Researcher: The target is the lipoyl-binding domain of the glycine cleavage system H protein from Aliivibrio fischeri, and the binder is a nanobody.

Target sequence: TVTVGISDHAQGLLGDVVFVDLPEVDDEVTTGEGFSLVESVKAASDIYSPVTGVIVEINEELEDSPELVNEEPYESGWIARIK

Starting nanobody: QVQLAETGGGLVQPGGARTLSCAASESVSSIPVMGWYRQAPGKPRELVAEIFKLGVTNYGDSLKGRFTISRDNAANTVNLQMNNLAPEDTALYYCNARLYHRAKRSDYWGQGTQVTVSS

Predicted complex (target, then binder):
Amino acid sequence: TVTVGISDHAQGLLGDVVFVDLPEVDDEVTTGEGFSLVESVKAASDIYSPVTGVIVEINEELEDSPELVNEEPYESGWIARIK
Amino acid sequence: QVQLAETGGGLVQPGGARTLSCAASESVSSIPVMGWYRQAPGKPRELVAEIFKLGVTNYGDSLKGRFTISRDNAANTVNLQMNNLAPEDTALYYCNARLYHRAKRSDYWGQGTQVTVSS
């Protein structure tokens, strides 16, 4: 199972995240293809999957607290887990 | 399925202005990303402007601040105001909508509207 989010470097380039377009559990993803979208105050970016698989968990906390992507990119700011 | 229809193209004098409009079959306030792209003969399609669901905008590097994208929720359109047009702005302008469904990106395109700037 792989946990996917954006890196500390990438969140710095994006700026303050205000919206994450979360996928759904059981959605299928393909390596190198975009599956989600992050919108910040100054930019937006697609989130690409590093693996081919099925989403088994999403971070619903980002619906109310998208700033976690900036504040804790490697901890509470994760987006999806893919098996 | 999103259907897009562009209007507002045509012939314009150098230095002139023009507003392009893109009507959508879905509410423009619910579409994550809408934008305008252009393609001149012999060149790749390039981003002109895009507007995100929460109102953030992004512009192509070559536009020198002359173009403004906006959303009109009442008219259900996304509009591109183009000012100080020059011959290099001559291109086919496309409206785009980008959505994710079941974690798959889908791009929808209009047929394009031609803007020609003649000397």

What is the site like?

Modeller: It is an acidic surface of strands and loops with exposed hydrophobic side chains. Numbering sequentially along each chain, the nanobody's CDR2 lies against target Val18, Phe19 and Glu39, and its CDR3 against target Asp27, Phe35 and Asp46. All structures and binding effects here are computed predictions, not measurements.

Researcher: What do Y100W, A103L and K104R do together in CDR3?

Modeller: The variant is predicted to bind worse than the start, which stays our reference. Binder Tyr100 originally hydrogen-bonds to target Asp46, Ala103 rests on target Asp27 and Phe35, and Lys104 bonds to target Glu28 and Thr30. The variant has no reliable pose. Larger side chains may crowd the loop, but no single mutation can be blamed.

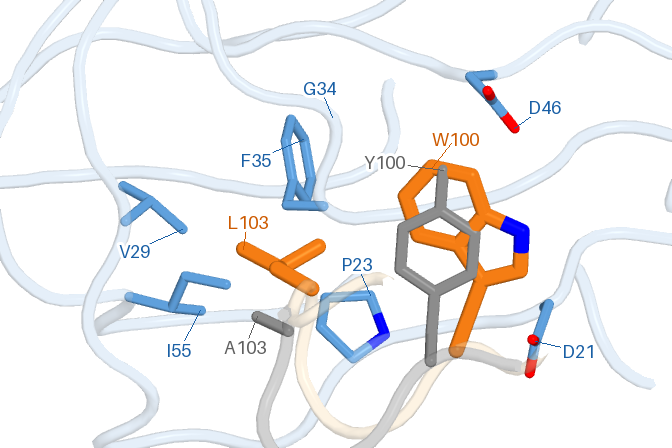
A103L and Y100W overlaid on the earlier pose near target Phe35 and Asp46, with old side chains gray, new ones orange and target residues blue. These views use one predicted model apiece and draw its polar contacts as dashes; a bond that most other predictions lack is treated as absent in the text.

Researcher: And K53Q in CDR2?

Modeller: The modelled interaction gets weaker. Binder Lys53 only grazes target Glu39, yet with glutamine the placement becomes uncertain. Losing a positive charge near an acidic surface might matter, though so faint a contact explains little.

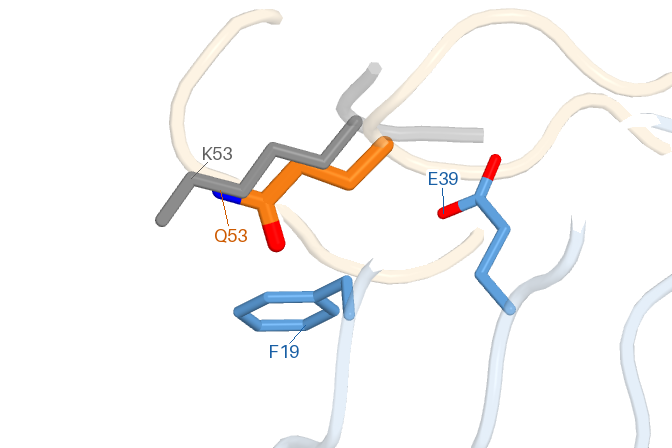
K53Q with target Phe19 and Glu39.

Researcher: What about R105Y in CDR3?

Modeller: It is predicted to bind worse. Binder Arg105 forms a salt bridge with target Asp46, which neutral tyrosine cannot reproduce, and no dependable pose emerges.

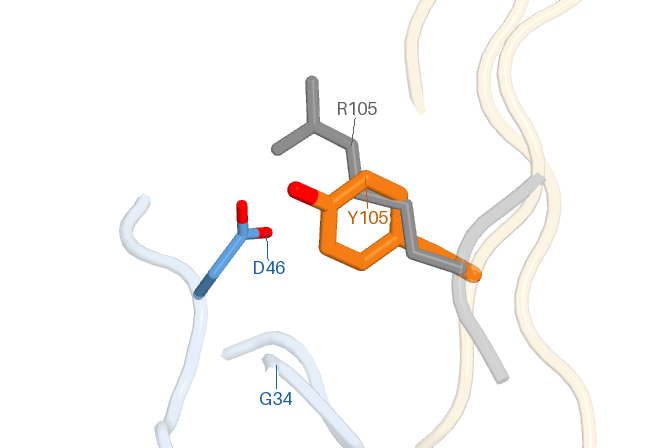
R105Y overlaid on the earlier pose, with target Gly34 and Asp46.

Researcher: Suppose K53Q is combined with L54Y in CDR2 and R102H in CDR3.

Modeller: That variant is predicted to bind better and becomes the reference. Binder Gln53 makes a backbone hydrogen bond to target Glu39. Tyr54 keeps leucine's contacts with target Val18, Phe19 and Glu39, perhaps covering them more fully with its ring. His102 hydrogen-bonds to target Asp27, replacing arginine's salt bridges to Glu24 and Asp27, and binder Arg105 loses its bridge. Since K53Q alone is unfavorable, the gain presumably involves the other mutations, whose shares are unknown.

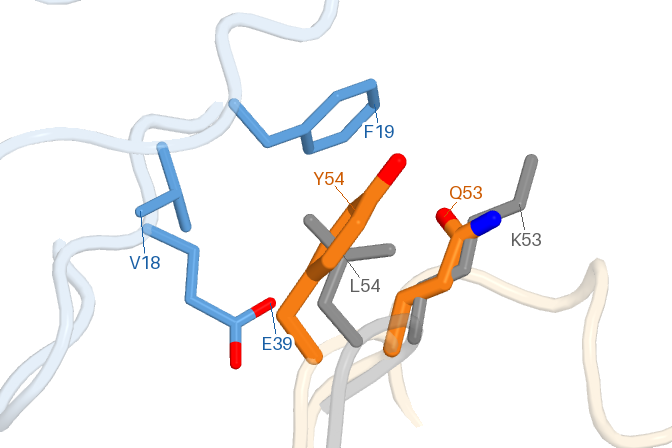
L54Y and K53Q with target Val18, Phe19 and Glu39.

Researcher: How does P32V in CDR1 fare with Y54G and V56T in CDR2?

Modeller: The modelled interaction gets much weaker. In the reference, binder Pro32 brushes target Asp21, Tyr54 covers the Val18 and Phe19 patch, and Val56 packs against target Glu39, Lys42 and Ala43. Glycine removes the ring and threonine adds polarity at a packing position. Either could help explain why the variant has no settled pose.

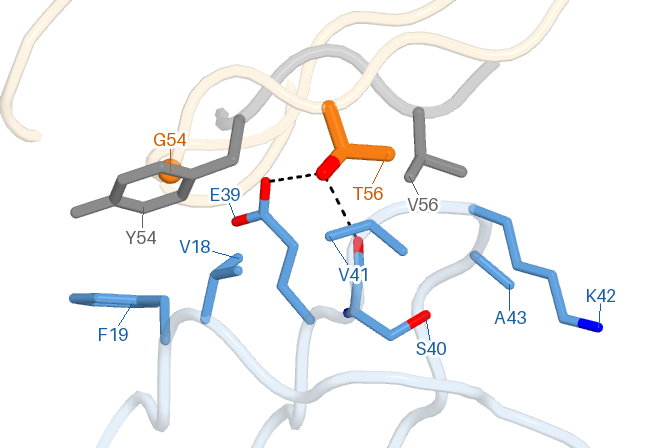
V56T and Y54G with target Val18, Phe19, Glu39, Lys42 and Ala43.

Researcher: What happens with R105E in CDR3?

Modeller: Predicted binding improves, so it is carried forward. Binder Arg105 by now hardly reaches target Asp46, and Glu105 has no lasting target contact. The changes lie elsewhere: binder Pro32 packs against target Phe19 and Asp21, and Tyr100 gains a backbone hydrogen bond to Asp21, while His102 and Ala103 let go of target Asp27. The benefit seems indirect, perhaps from CDR3 settling differently.

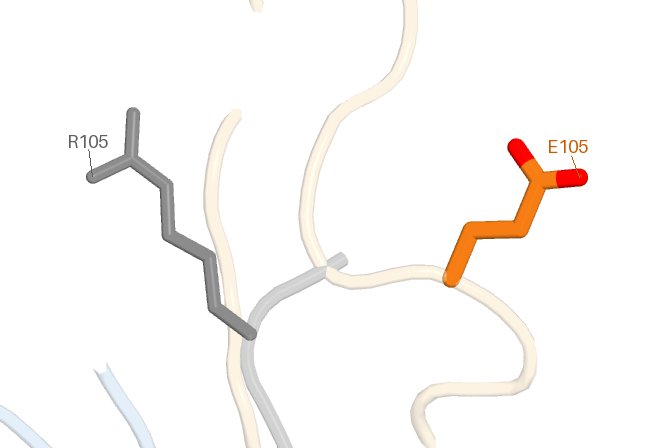
R105E with the old binder overlaid on the new pose, and no target residue near enough to draw.

Researcher: Back in CDR2, what does Q53Y do?

Modeller: It is predicted to bind far worse. Binder Gln53 lies against target Phe19 and bonds through its backbone to Glu39. Tyrosine yields no trustworthy pose, possibly because a rigid ring fits poorly there.

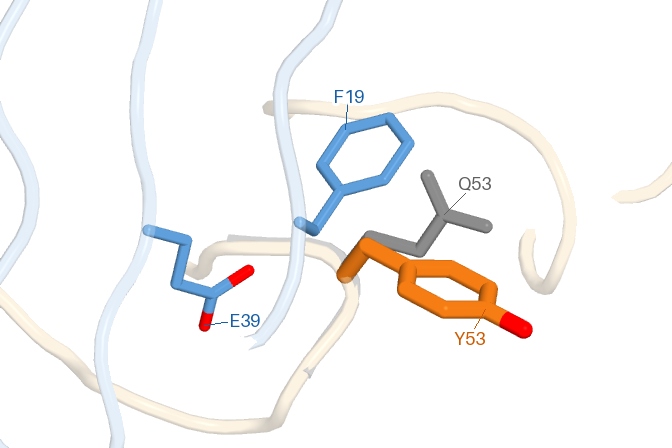
Q53Y overlaid on the earlier pose, with target Phe19 and Glu39.

Researcher: And R98L in CDR3?

Modeller: The modelled interaction weakens sharply. Binder Arg98 makes a salt bridge with target Asp46. Leucine is shorter and uncharged, so it cannot pair with that carboxylate, and the pose becomes uncertain.

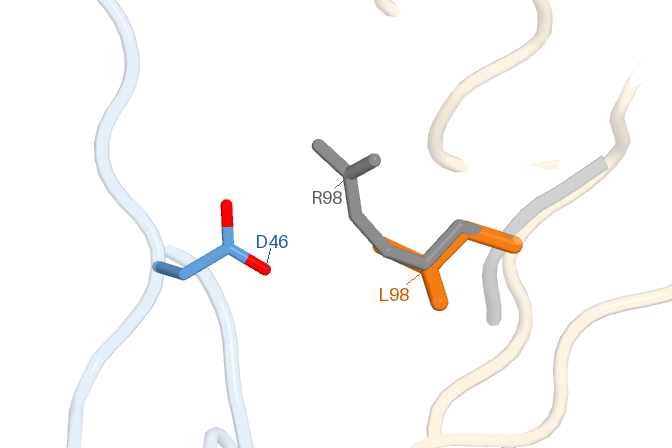
R98L overlaid on the earlier pose, with target Asp46.

Researcher: What about F52Y, Q53K and Y54K, all in CDR2?

Modeller: Together they are predicted to bind much worse. Binder Phe52 packs against target Leu37, Glu39 and Ala44, while Gln53 and Tyr54 lie on target Phe19. The variant has no credible placement. An added hydroxyl and two lysines may suit these largely nonpolar contacts poorly, though their effects cannot be separated.

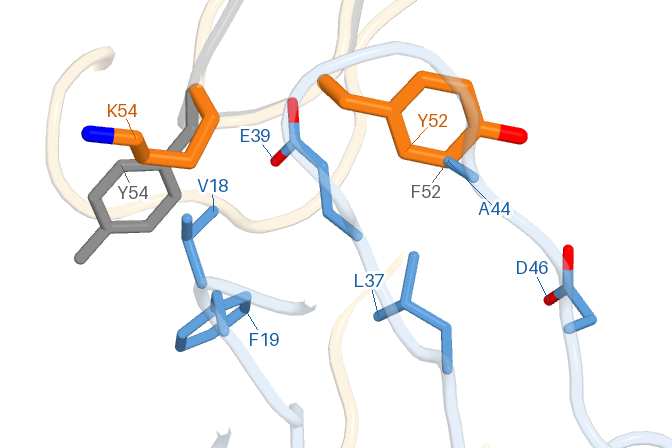
Y54K and F52Y overlaid on the earlier pose, with target Val18, Phe19, Leu37, Glu39 and Ala44.

Researcher: How does P32A in CDR1 compare?

Modeller: The modelled interaction gets weaker. Binder Pro32 touches both target Phe19 and Asp21, whereas alanine keeps only Asp21. Proline's ring probably supplies useful nonpolar surface against the phenylalanine, and may also stiffen the loop.

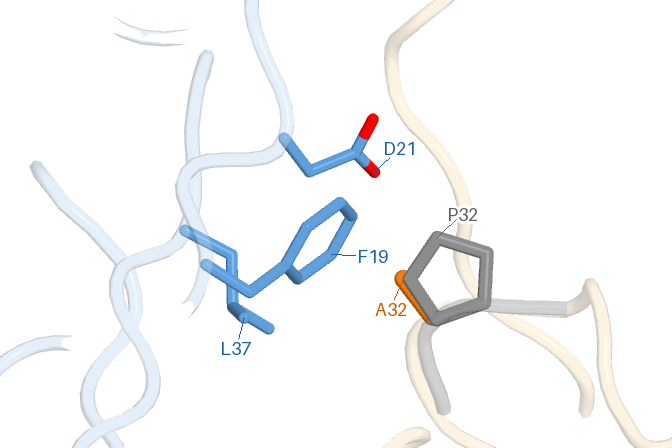
P32A with target Phe19, Asp21 and Leu37.

Researcher: Take Q53K and Y54N in CDR2 with H102R in CDR3.

Modeller: The variant is predicted to bind far worse, and it adopts a different pose. Binder Lys53 only skims target Phe19, and Asn54 touches target Val18 and Pro66 but loses Phe19. Both lose their backbone bonds to target Glu39. Arg102 trades histidine's hydrogen bonds with target Glu24 for salt bridges to Asp27 and Glu33. Those charge pairs apparently do not make up for the disrupted CDR2 contacts.

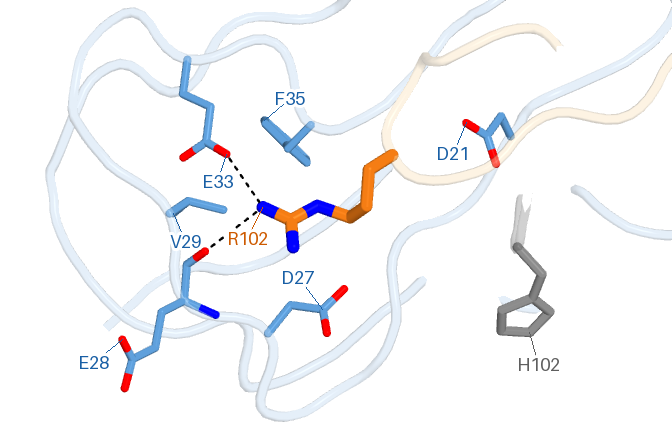
H102R with the old binder overlaid on the new pose, near target Asp27, Glu28 and Glu33.

Researcher: What does Y100F do in CDR3?

Modeller: Predicted binding gets much weaker. Binder Tyr100 packs against target Asp21 and the stretch from Gly34 to Leu37, and hydrogen-bonds to Asp46. Phenylalanine lacks only the hydroxyl, yet gives no reliable pose, which suggests that the bond to Asp46 matters greatly.

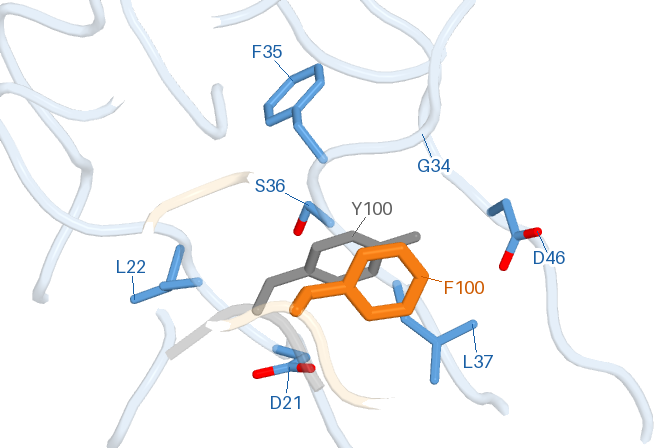
Y100F with target Asp21, Phe35, Leu37 and Asp46.

Researcher: And G55T and V56Y in CDR2, with R98G in CDR3?

Modeller: That combination is predicted to bind far worse. The backbones of binder Gly55 and Val56 both bond to target Glu39, and larger side chains could distort that turn. Glycine at 98 also removes the salt bridge to target Asp46. With no settled pose, any of these could be responsible.

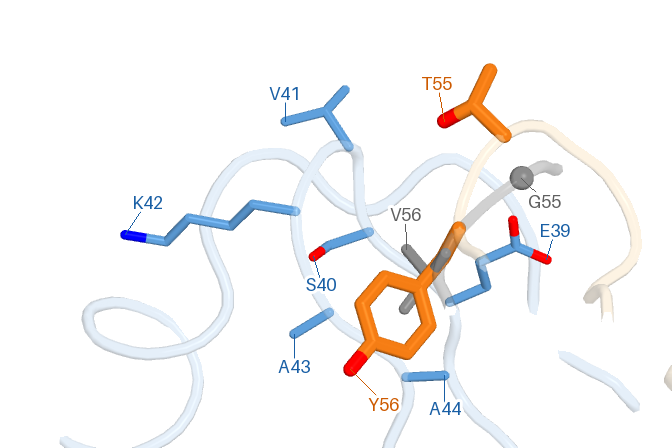
V56Y and G55T with target Glu39, Lys42, Ala43 and Ala44.

Researcher: What about Y100M in CDR3?

Modeller: The modelled interaction becomes far weaker. In place of tyrosine's broad packing and hydrogen bonds, binder Met100 makes only glancing contact with target Asp21, Leu22 and Pro23. A flexible hydrophobic chain seems no substitute for a ring with a polar tip.

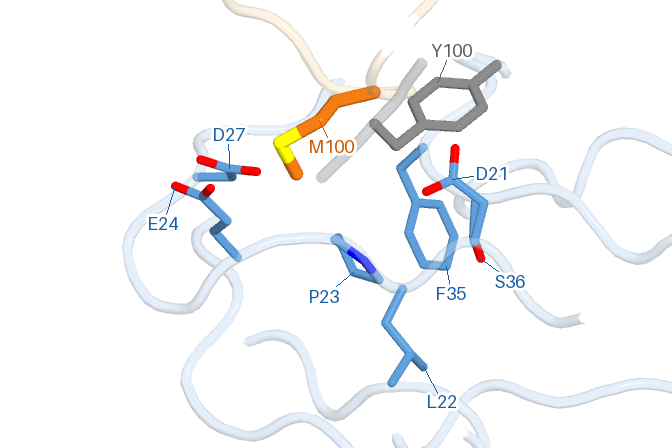
Y100M with target Asp21, Leu22, Pro23 and Phe35.

Researcher: Next door in CDR3, how does H101R fare?

Modeller: It is predicted to bind better and becomes the reference. Binder His101 has backbone hydrogen bonds with target Asp21 and Leu22, plus a further bond to Asp21. Arginine gives up that further bond but keeps the backbone ones, packs against Leu22, and forms salt bridges with target Glu24 and Glu63. Its length and charge likely let it reach those acids without moving the main chain.

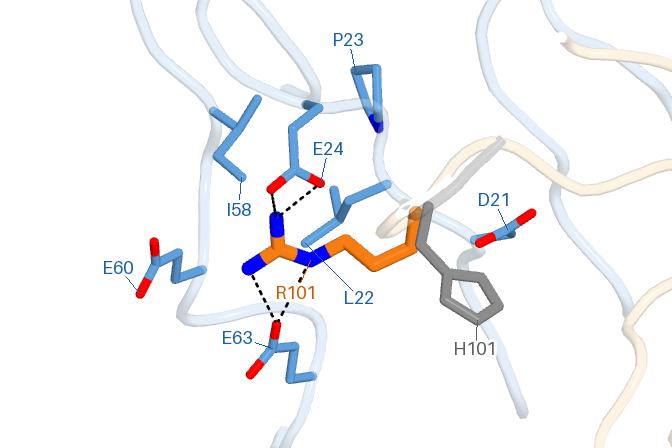
H101R with target Asp21, Leu22, Glu24 and Glu63.

Researcher: And G55R in CDR2?

Modeller: The variant is predicted to bind much worse. Binder Arg55 retains glycine's backbone bond to target Glu39 and gains no salt bridge, so the contacts do not explain the drop. The turn may need a backbone shape that glycine adopts most easily.

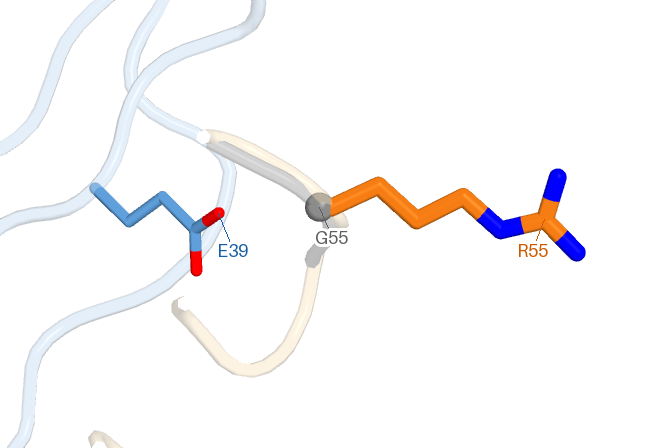
G55R with target Glu39.

Researcher: What does R98F do in CDR3?

Modeller: The modelled interaction gets much weaker. An aromatic ring cannot replace the salt bridge from binder Arg98 to target Asp46, and the placement becomes unreliable. As with leucine, the missing charge is the likely cause.

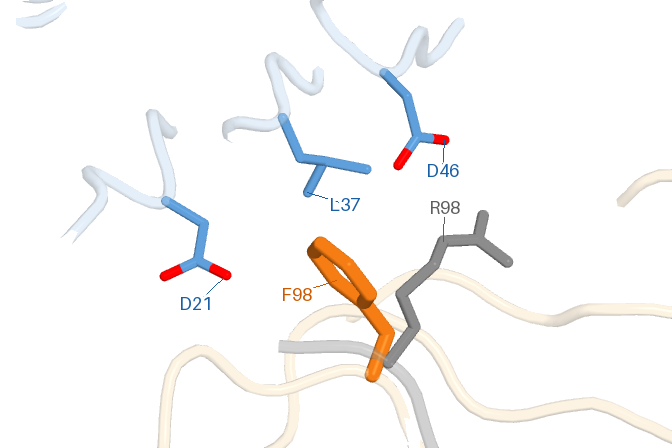
R98F overlaid on the earlier pose, with target Asp21, Leu37 and Asp46.

Researcher: Which design comes out best overall?

Modeller: The one carrying K53Q, L54Y, H101R, R102H and R105E. It is predicted to bind far better than the start, with moderate confidence in its modelled interface.

Final nanobody: QVQLAETGGGLVQPGGARTLSCAASESVSSIPVMGWYRQAPGKPRELVAEIFQYGVTNYGDSLKGRFTISRDNAANTVNLQMNNLAPEDTALYYCNARLYRHAKESDYWGQGTQVTVSS

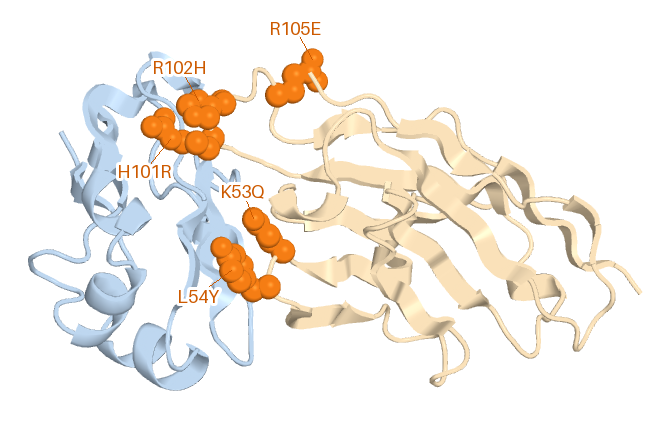
The whole final complex, with the target pale blue, the binder pale orange and side chains that differ from the start as orange spheres.

Researcher: So what does this target want from a binder?

Modeller: In CDR3, the predictions favor Arg98 and the hydroxyl-bearing ring of Tyr100, both paired with target Asp46, and a long positive side chain at 101 reaching target Glu24 and Glu63. His102 and Glu105 accompany these, though histidine's own contribution is not isolated and glutamate seems to act indirectly.

In CDR1 and CDR2, they favor Pro32, Phe52, Tyr54 and Val56 packing over target Val18, Phe19, Leu37 and Ala44, with the backbone from Gln53 through Gly55 to Val56 bonding to target Glu39. The evidence for Phe52, Tyr54 and Val56 comes only from contacts and combined mutations.

They argue against hydrophobic replacements at 98, losing tyrosine at 100, shrinking Pro32, and bulky side chains at 53 or 55. Although the target is acidic, added positive charge is predicted to help only where it finds an acidic partner while the existing packing and backbone bonds stay intact.